Editing a nanobody against a DUF6922 domain-containing protein

The target was a DUF6922 domain-containing protein from a Deltaproteobacteria bacterium: MIKPETIPDHILRCFWSYDLTKLDLDRHKNFIITQVLNYGDWQGVKWLYENYSEDDLKQVIKEPRRGLWFKRALNFWLTVLEIDLPPKEFDRATFR

The starting nanobody, numbered sequentially rather than by an antibody scheme: QVQLQESGGGLVAAGGSLRLSCAASGNILAPLRMGWYRQAPGKERELVASITFRGGTRYADSVKGRFTISRDNAKNTVYLAMASLKPEDTAVYYCAALVLYDTDSDDIHDNYRRYWGQGTQVTVSS

The two are predicted to dock like this:
């Protein structure tokens, strides 16, 4: 469960149409990481690293979910974390 | 504007050691990733080692076990400790940094840039 008092305001907007009381940090790990990496500011990224390991982030990026990613966001994180992603997988993961 | 200042290159005998340093200066929100690339004559520039802002490292296979990358976040500095040097390690070594700018933008994905140092020569004699 995400606790609103520990989340920067900009991160709350990553989940603007979702009830945060229904999110579980373990069960919804992929969704939470995906949303924060796509929509978060630097403060949101620091929050993500306080709650997840770098390996957790890498696992999400290595198998990005279909259609959930902005091209700029996915490219940024692949570059920062030095993950090679086949072009077909990149295209499938990004918005059309 | 960001500048990268390399130091520590030189001539060393095979089996020897060197330590490269690269300091980043300028208007930096965060050095997202820093690392070292090298280019030998007639070859393409290749990654040697890199380190993320949380300490995740990556090494080229040819240097694993011999080179160690580390960073000092307070100084925005990255180090490459090179041991058991071989003549094939001879190259110009370039520092590279992927840097997040200090901006008012909420979109960090457009506020980053890669910078390169001028390079430092490492020569390993047989």
């Amino acid at each position: 469960m995400i606790k609103p008092e520990t989340i920067p305001d900009h991160i709350l907007r990553c989940f603007w149409s979702y009830d945060l009381t229904k999110l579980d940090l373990d069960r919804h790990k992929n969704f939470i990481i995906t949303q924060v990496l796509n929509y978060g500011d630097w403060q949101g990224v620091k929050w993500l690293y306080e709650n997840y390991s770098e390996d957790d982030l890498k696992q999400v990026i290595k198998e990005p979910r279909r259609g959930l990613w902005f091209k700029r966001a996915l490219n940024f994180w692949l570059t920062v974390l030095e993950i090679d992603l086949p072009p077909k997988e990149f295209d499938r993961a990004t918005f059309r | 504007q960001v500048q990268l200042q390399e130091s520590g290159g030189g001539l060393v005998a095979a089996g020897g050691s060197l330590r490269l340093s690269c300091a980043a200066s300028g208007n930096i929100l965060a050095p997202l990733r820093m690392g070292w690339y090298r280019q030998a004559p007639g070859k393409e520039r290749e990654l040697v080692a890199s380190i993320t802002f949380r300490g995740g490292t990556r090494y080229a296979d040819s240097v694993k076990g011999r080179f160690t990358i580390s960073r000092d976040n307070a100084k925005n500095t990255v180090y490459l400790a090179m041991a058991s040097l071989k003549p094939e390690d001879t190259a110009v070594y370039y520092c590279a940094a992927l840097v997040l700018y200090d901006t008012d933008s909420d979109d960090i994905h457009d506020n980053y840039r890669r910078y390169w140092g001028q390079g430092t020569q490492v020569t390993v004699s047989s």

All structures and binding outcomes here were computed, and none came from an assay.

Trial 1 made R33F in the binder's CDR1. The starting design had no reliable pose, so R33 had no assignable contacts. According to the prediction, the variant bound worse than the start. It also lacked a reliable pose, leaving the cost of trading a positive charge for an aromatic ring unexplained.

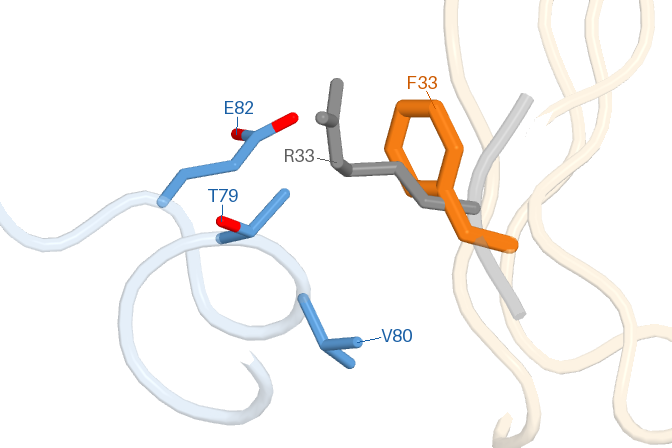
R33F near target T79, V80 and E82, with the old side chain gray, the new one orange and target residues blue. Only one of the repeated predictions is pictured each time, with dashes for its possible hydrogen bonds; the text counts only contacts that most of the models share.

Trial 2 combined L29Y in CDR1 with L98Y and D110F in CDR3, none with known contacts. With these aromatics in place, the binder plausibly bound worse in the model. Its placement remained uncertain, and no single edit could be blamed.

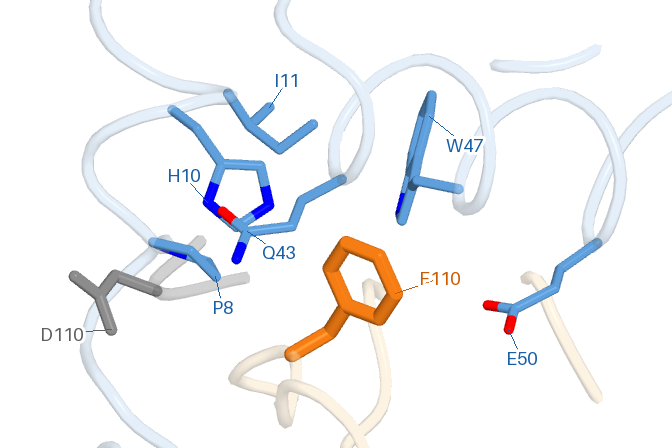
D110F near target P8, H10, I11, Q43, W47 and E50, with the old binder laid onto the new pose.

Trial 3 paired R58Y in CDR2 with D110N, replacing two charged residues whose partners were unknown. The result was predicted to be about as tight a binder as the start. Y58 grazed target E82 and N110 rested against target R72, but the starting sequence remained the working design.

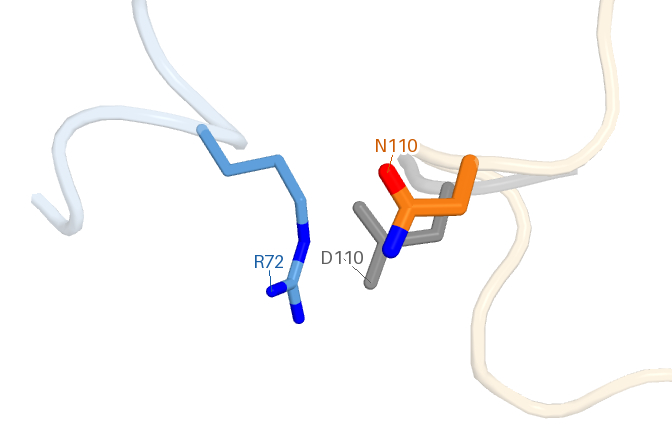
D110N beside target R72.

Trial 4 made L29K, putting a charge in place of a CDR1 leucine with no established contacts. Taken alone, this edit was expected to tighten binding, and it entered the working design. K29 held no consistent contact with the target, so contacts did not explain the gain, although the binder now had a pose that could be interpreted.

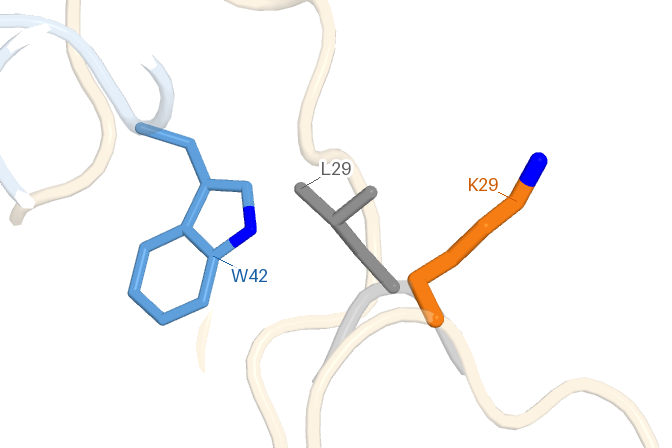
L29K near target W42.

Trial 5 made R54Y in CDR2. R54 had packed against target Y49 and hydrogen-bonded to its backbone. The prediction had the variant binding better than the working design, and the edit was kept. Y54 preserved those contacts and extended its packing to target S53, E54 and L57. Binder R33 also gained a hydrogen bond to the backbone of target T79, and the backbone of binder G56 gained one to target E54. The ring probably covered this partly hydrophobic helical surface better than a flexible arginine.

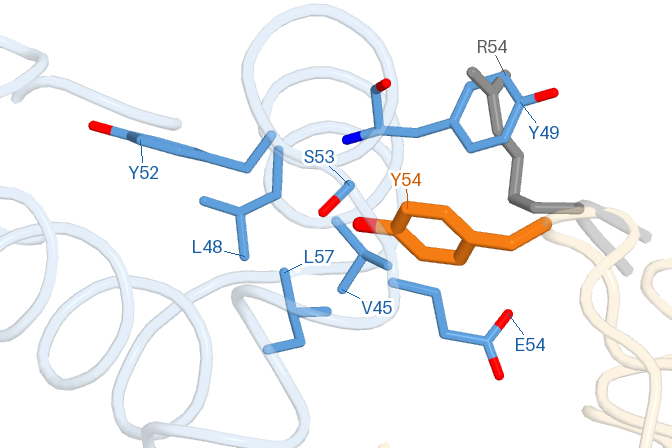
R54Y among target V45, L48, Y49, Y52, S53, E54 and L57.

Trial 6 made F53L in CDR2, where F53 had nestled against target W42, V45 and W77. With leucine there, modelled binding was worse, and the pose became unreliable. Leucine was hydrophobic too, so the patch probably needed the size or flat face of the ring.

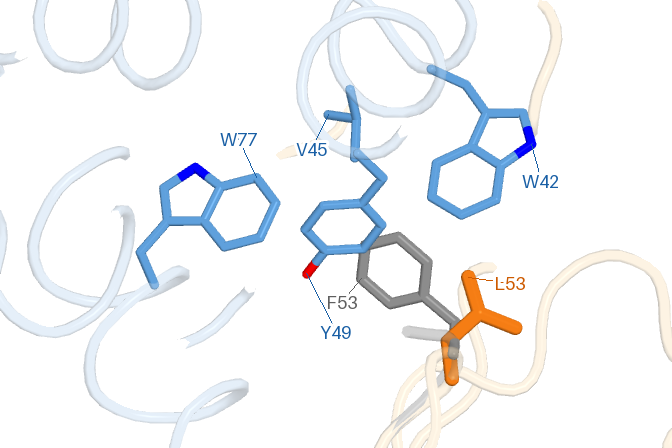
F53L near target W42, V45, Y49 and W77.

Trial 7 combined R33K and T52Y. R33 had hydrogen-bonded to the backbone of target T79 and V80 and formed a salt bridge with E82, while T52, in CDR2, had packed against and hydrogen-bonded to target E54. The result was a looser predicted binder, with no dependable placement. Lysine may have failed to reproduce arginine's spread of hydrogen bonds, or tyrosine may have crowded position 52.

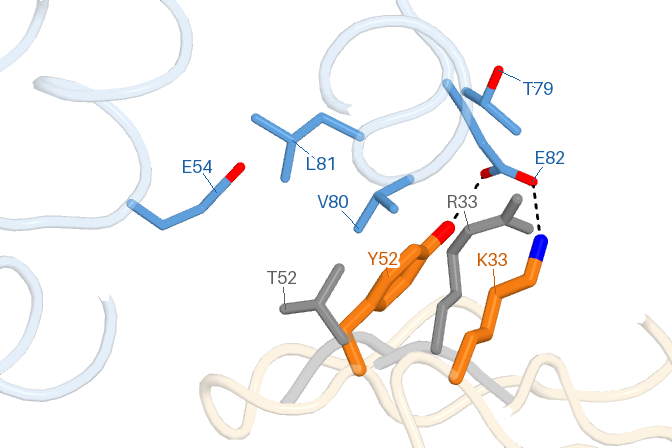
R33K and T52Y near target E54, T79, V80, L81 and E82.

Trial 8 paired L98M and D107Y in CDR3. L98 had lain against target T79 and V80, and D107 had formed a salt bridge with target R72. The variant was expected to bind much less tightly and could not be placed with confidence. Losing the charge pair was a plausible cause, but the methionine was not tested separately.

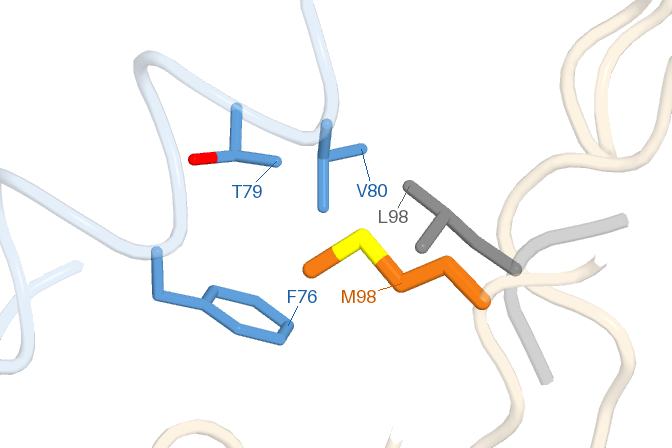
L98M near target F76, T79 and V80.

Trial 9 combined T52R, at the contact with target E54, and Y112T, replacing a CDR3 ring that had packed against target F76. According to the prediction, binding was far worse, and no reliable pose remained. Any attraction between arginine and E54 may have been outweighed by its bulk or by the loss of aromatic packing.

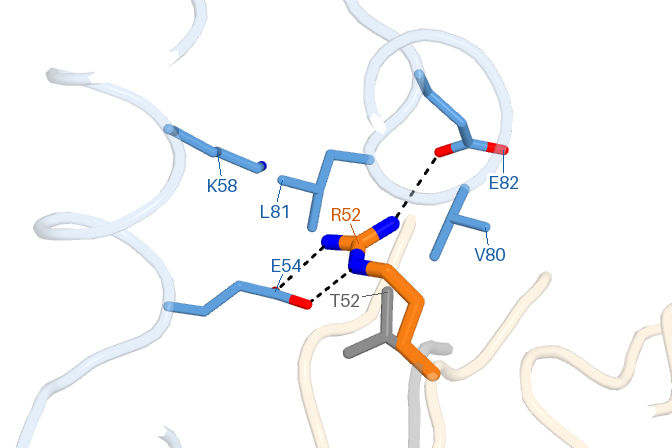
T52R near target E54, K58, V80, L81 and E82.

Trial 10 made T52N alone, again at the residue bonded to target E54. With asparagine in place, the binder plausibly bound about the same in the model, and the working design stayed unchanged. N52 kept the hydrogen bond without the packing. Binder R33 and Y54 lost their bonds to the backbone of target V80 and Y49, respectively, and binder L98 left target T79. A small polar replacement seemed tolerable despite these shifts.

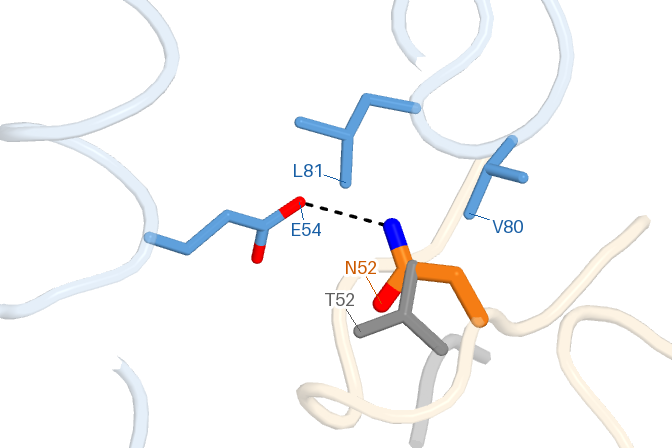
T52N near target E54, V80 and L81.

Trial 11 changed three CDR3 aspartates with D106T, D107G and D110H. D107 and D110 had formed salt bridges with target R72, and D106 had paired with target R13 while lying near the like-charged target D41. This was a far looser predicted binder, without a trustworthy pose. Removing the acidic partners of R72 probably contributed, although the edits were not separated.

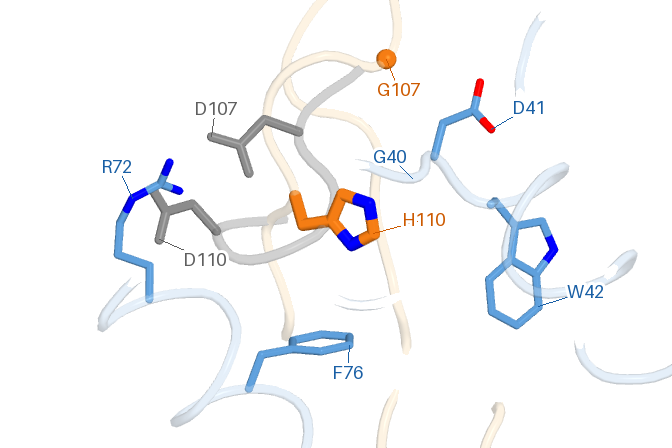
D110H and D107G near target G40, D41, W42, R72 and F76, with the variant laid onto the earlier design's pose.

Trial 12 combined P31V, D106S and R113S. Neither P31 in CDR1 nor R113 in CDR3 had touched the target consistently, while D106 had sat between attraction to R13 and repulsion from D41. The variant was expected to bind more tightly, and all three edits joined the working design. S106 only brushed D41, and V31 and S113 made no lasting contact. Relief of repulsion may have helped, as may altered loop shape, but no edit could claim the gain alone.

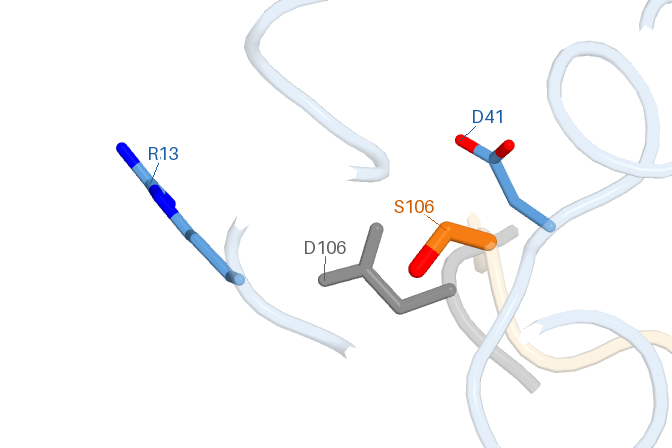
D106S near target R13 and D41.

Trial 13 paired Y54N and R58P in CDR2. Y54 had covered target Y49, E54 and L57 and bonded to the Y49 backbone, while R58 had rested on target E82 and bonded to its backbone. The prediction showed far worse binding. N54 retained only packing against Y49, and P58 lost steady contact. The smaller contact surface probably hurt, and proline may also have distorted the binder's backbone.

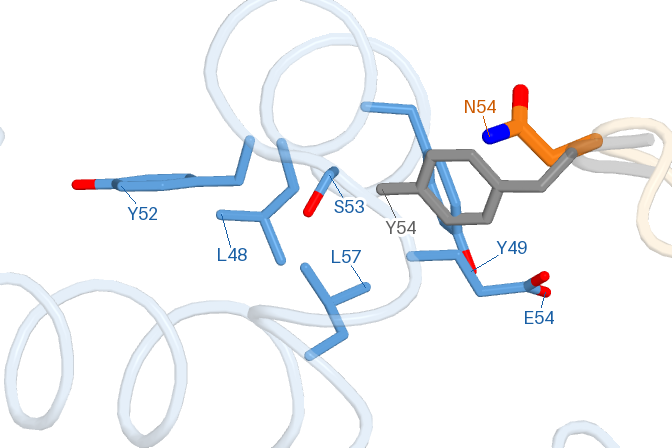
Y54N among target L48, Y49, Y52, S53, E54 and L57.

Trial 14 combined L32G in CDR1 and L100S in CDR3. L32 had packed against target W42, F76 and V80, and L100 against W42. With both replaced, modelled binding was much worse and the placement uncertain. Glycine and serine probably left this hydrophobic surface poorly covered, though their separate costs were unknown.

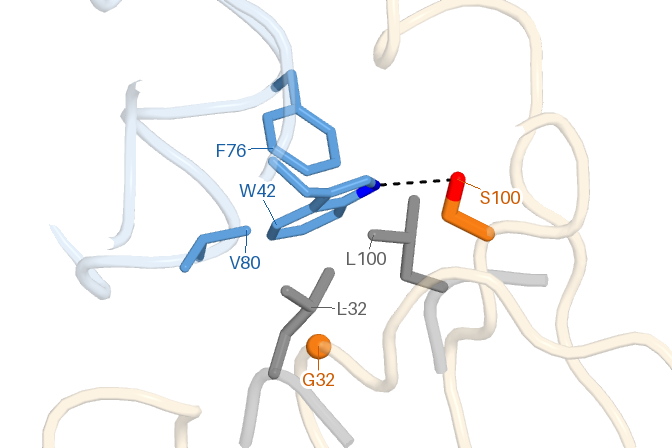
L32G and L100S near target W42, F76 and V80.

Trial 15 made G56H, L98D and D110N. G56 in CDR2 had skimmed target E54, L98 had packed against T79 and V80, and D110 had paired with R72. The result was predicted to be a much looser binder and had no reliable pose. A charge beside V80, added bulk at position 56 or the lost salt bridge could each have contributed. D110N had appeared without a net penalty in trial 3, though in a different background.

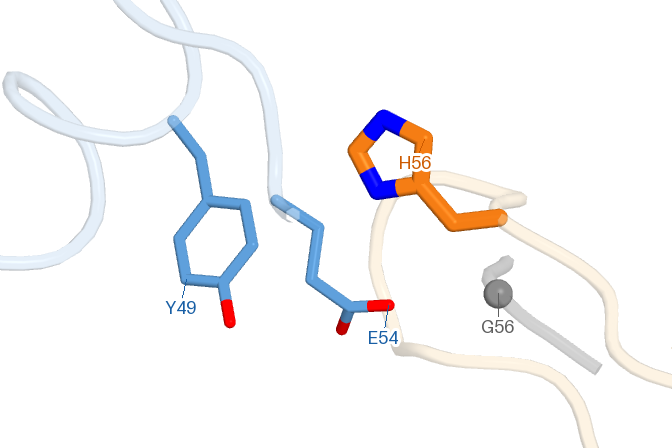
G56H near target Y49 and E54.

Trial 16 made R33N, replacing the arginine that linked the backbone of target T79 and V80 with the side chain of E82. Taken alone, the edit was expected to weaken binding. N33 hydrogen-bonded to the V80 backbone and to E82, but the salt bridge and the T79 bond were gone. Binder L98 also lost its packing, and binder R58 its bond to the E82 backbone. Arginine's reach and charge both seemed useful here.

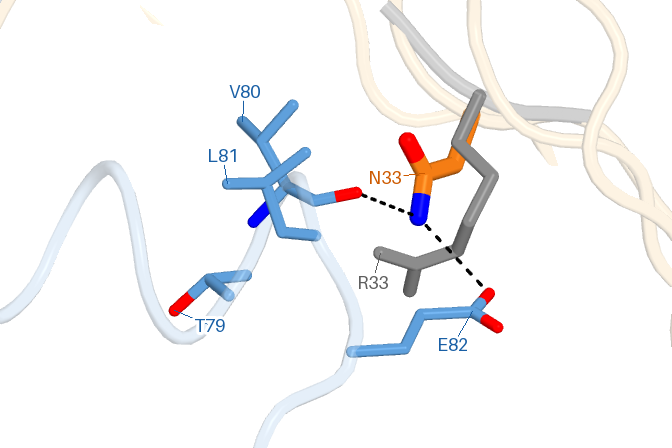
R33N near target T79, V80, L81 and E82.

Trial 17 made T52A, removing the hydroxyl that had bonded to target E54. According to the prediction, the variant bound about as well as the working design, and it was not adopted. A52 only grazed E54, binder Y54 lost packing against target E54 and L57, and binder R33 lost its T79 bond. The hydrogen bond from position 52 therefore appeared dispensable.

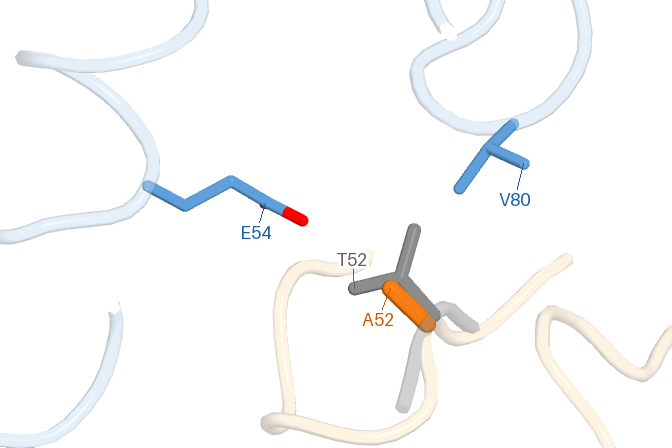
T52A near target E54 and V80.

Trial 18 combined T52N, at the E54 contact, with Y101L, at a CDR3 position with no persistent target contact. With both in place, the binder plausibly bound better in the model, and it became the working design. N52 bonded to E54, while L101 still made no steady contact. Binder Y54 gained a bond to the backbone of target Y52, but binder R58 lost its bond to the E82 backbone and binder L98 left T79. Since T52N alone had been neutral in an earlier background, L101 or the combination may have helped indirectly. The contacts gave no clear explanation.

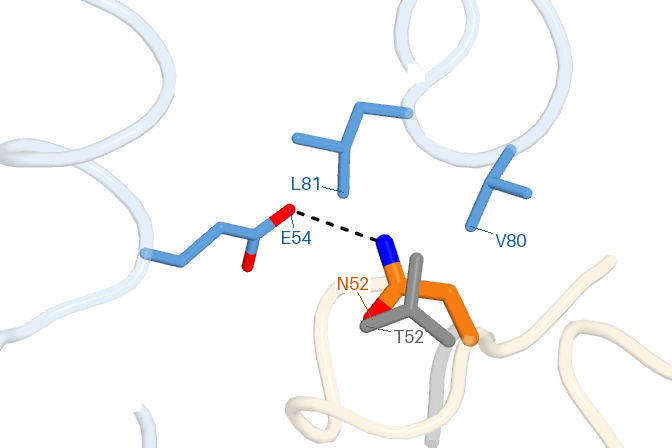
T52N beside target E54, V80 and L81.

Trial 19 made L100F, enlarging a side chain that had packed against target W42. This was a far looser predicted binder than the working design. F100 still touched W42, but binder K29, which by then rested on W42, lost that contact, and binder I108 lost target F76. The larger ring probably displaced its neighbors.

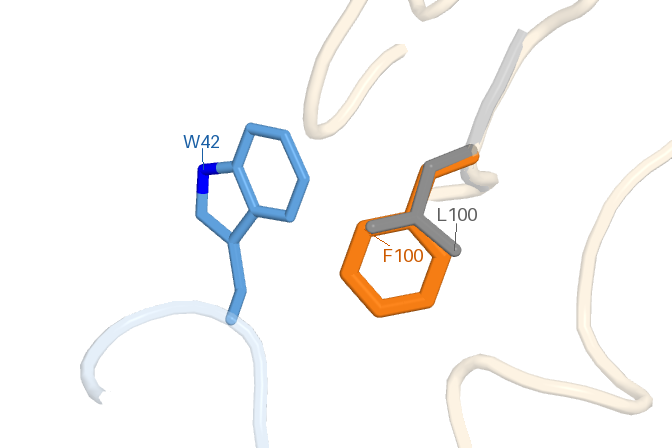
L100F beside target W42.

The best design overall came from trial 18 and carried L29K, P31V, T52N, R54Y, Y101L, D106S and R113S. Its predicted binding was far better than the start's, with moderate confidence in the interface.

Its sequence was: QVQLQESGGGLVAAGGSLRLSCAASGNIKAVLRMGWYRQAPGKERELVASINFYGGTRYADSVKGRFTISRDNAKNTVYLAMASLKPEDTAVYYCAALVLLDTDSSDIHDNYSRYWGQGTQVTVSS

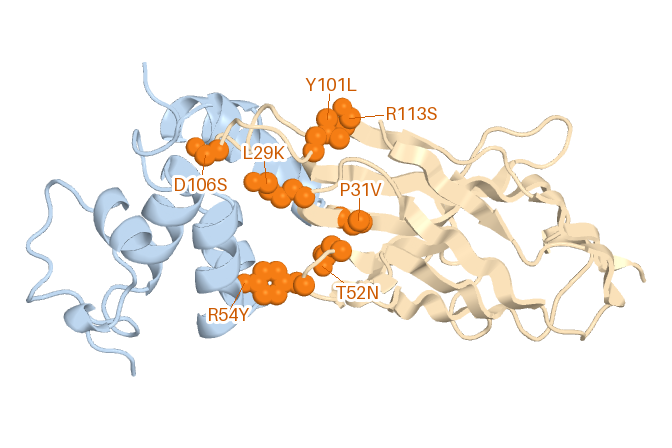
The final complex, with the target pale blue, the binder pale orange and side chains differing from the start shown as orange spheres.

The predictions favored close hydrophobic cover of the target's helical surface around W42, V45, F76, W77 and V80. The binder supplied an aromatic ring at F53, aliphatic side chains at L32, L98, L100 and I108, and Y112 against F76. Binder K29 and A30 also lay against W42, while a tyrosine at binder position 54 suited the neighboring surface at target Y49 and L57.

Around that core, they favored complementary charges: binder R33 and R58 facing target E82, with R33 also reaching the T79 and V80 backbone, and binder D107 and D110 facing target R72. Binder H109 bonded to the backbone of target L37 and packed near R72, but was never varied. Position 52 accepted threonine, asparagine or alanine, and position 106, near target D41, did not need its acid.

The clearest things to avoid, according to the predictions, were shrinking F53, enlarging L100 and replacing R33. Evidence from combined edits also argued against bulk at position 52, small or polar replacements for the packing residues, and stripping the acidic partners from target R72.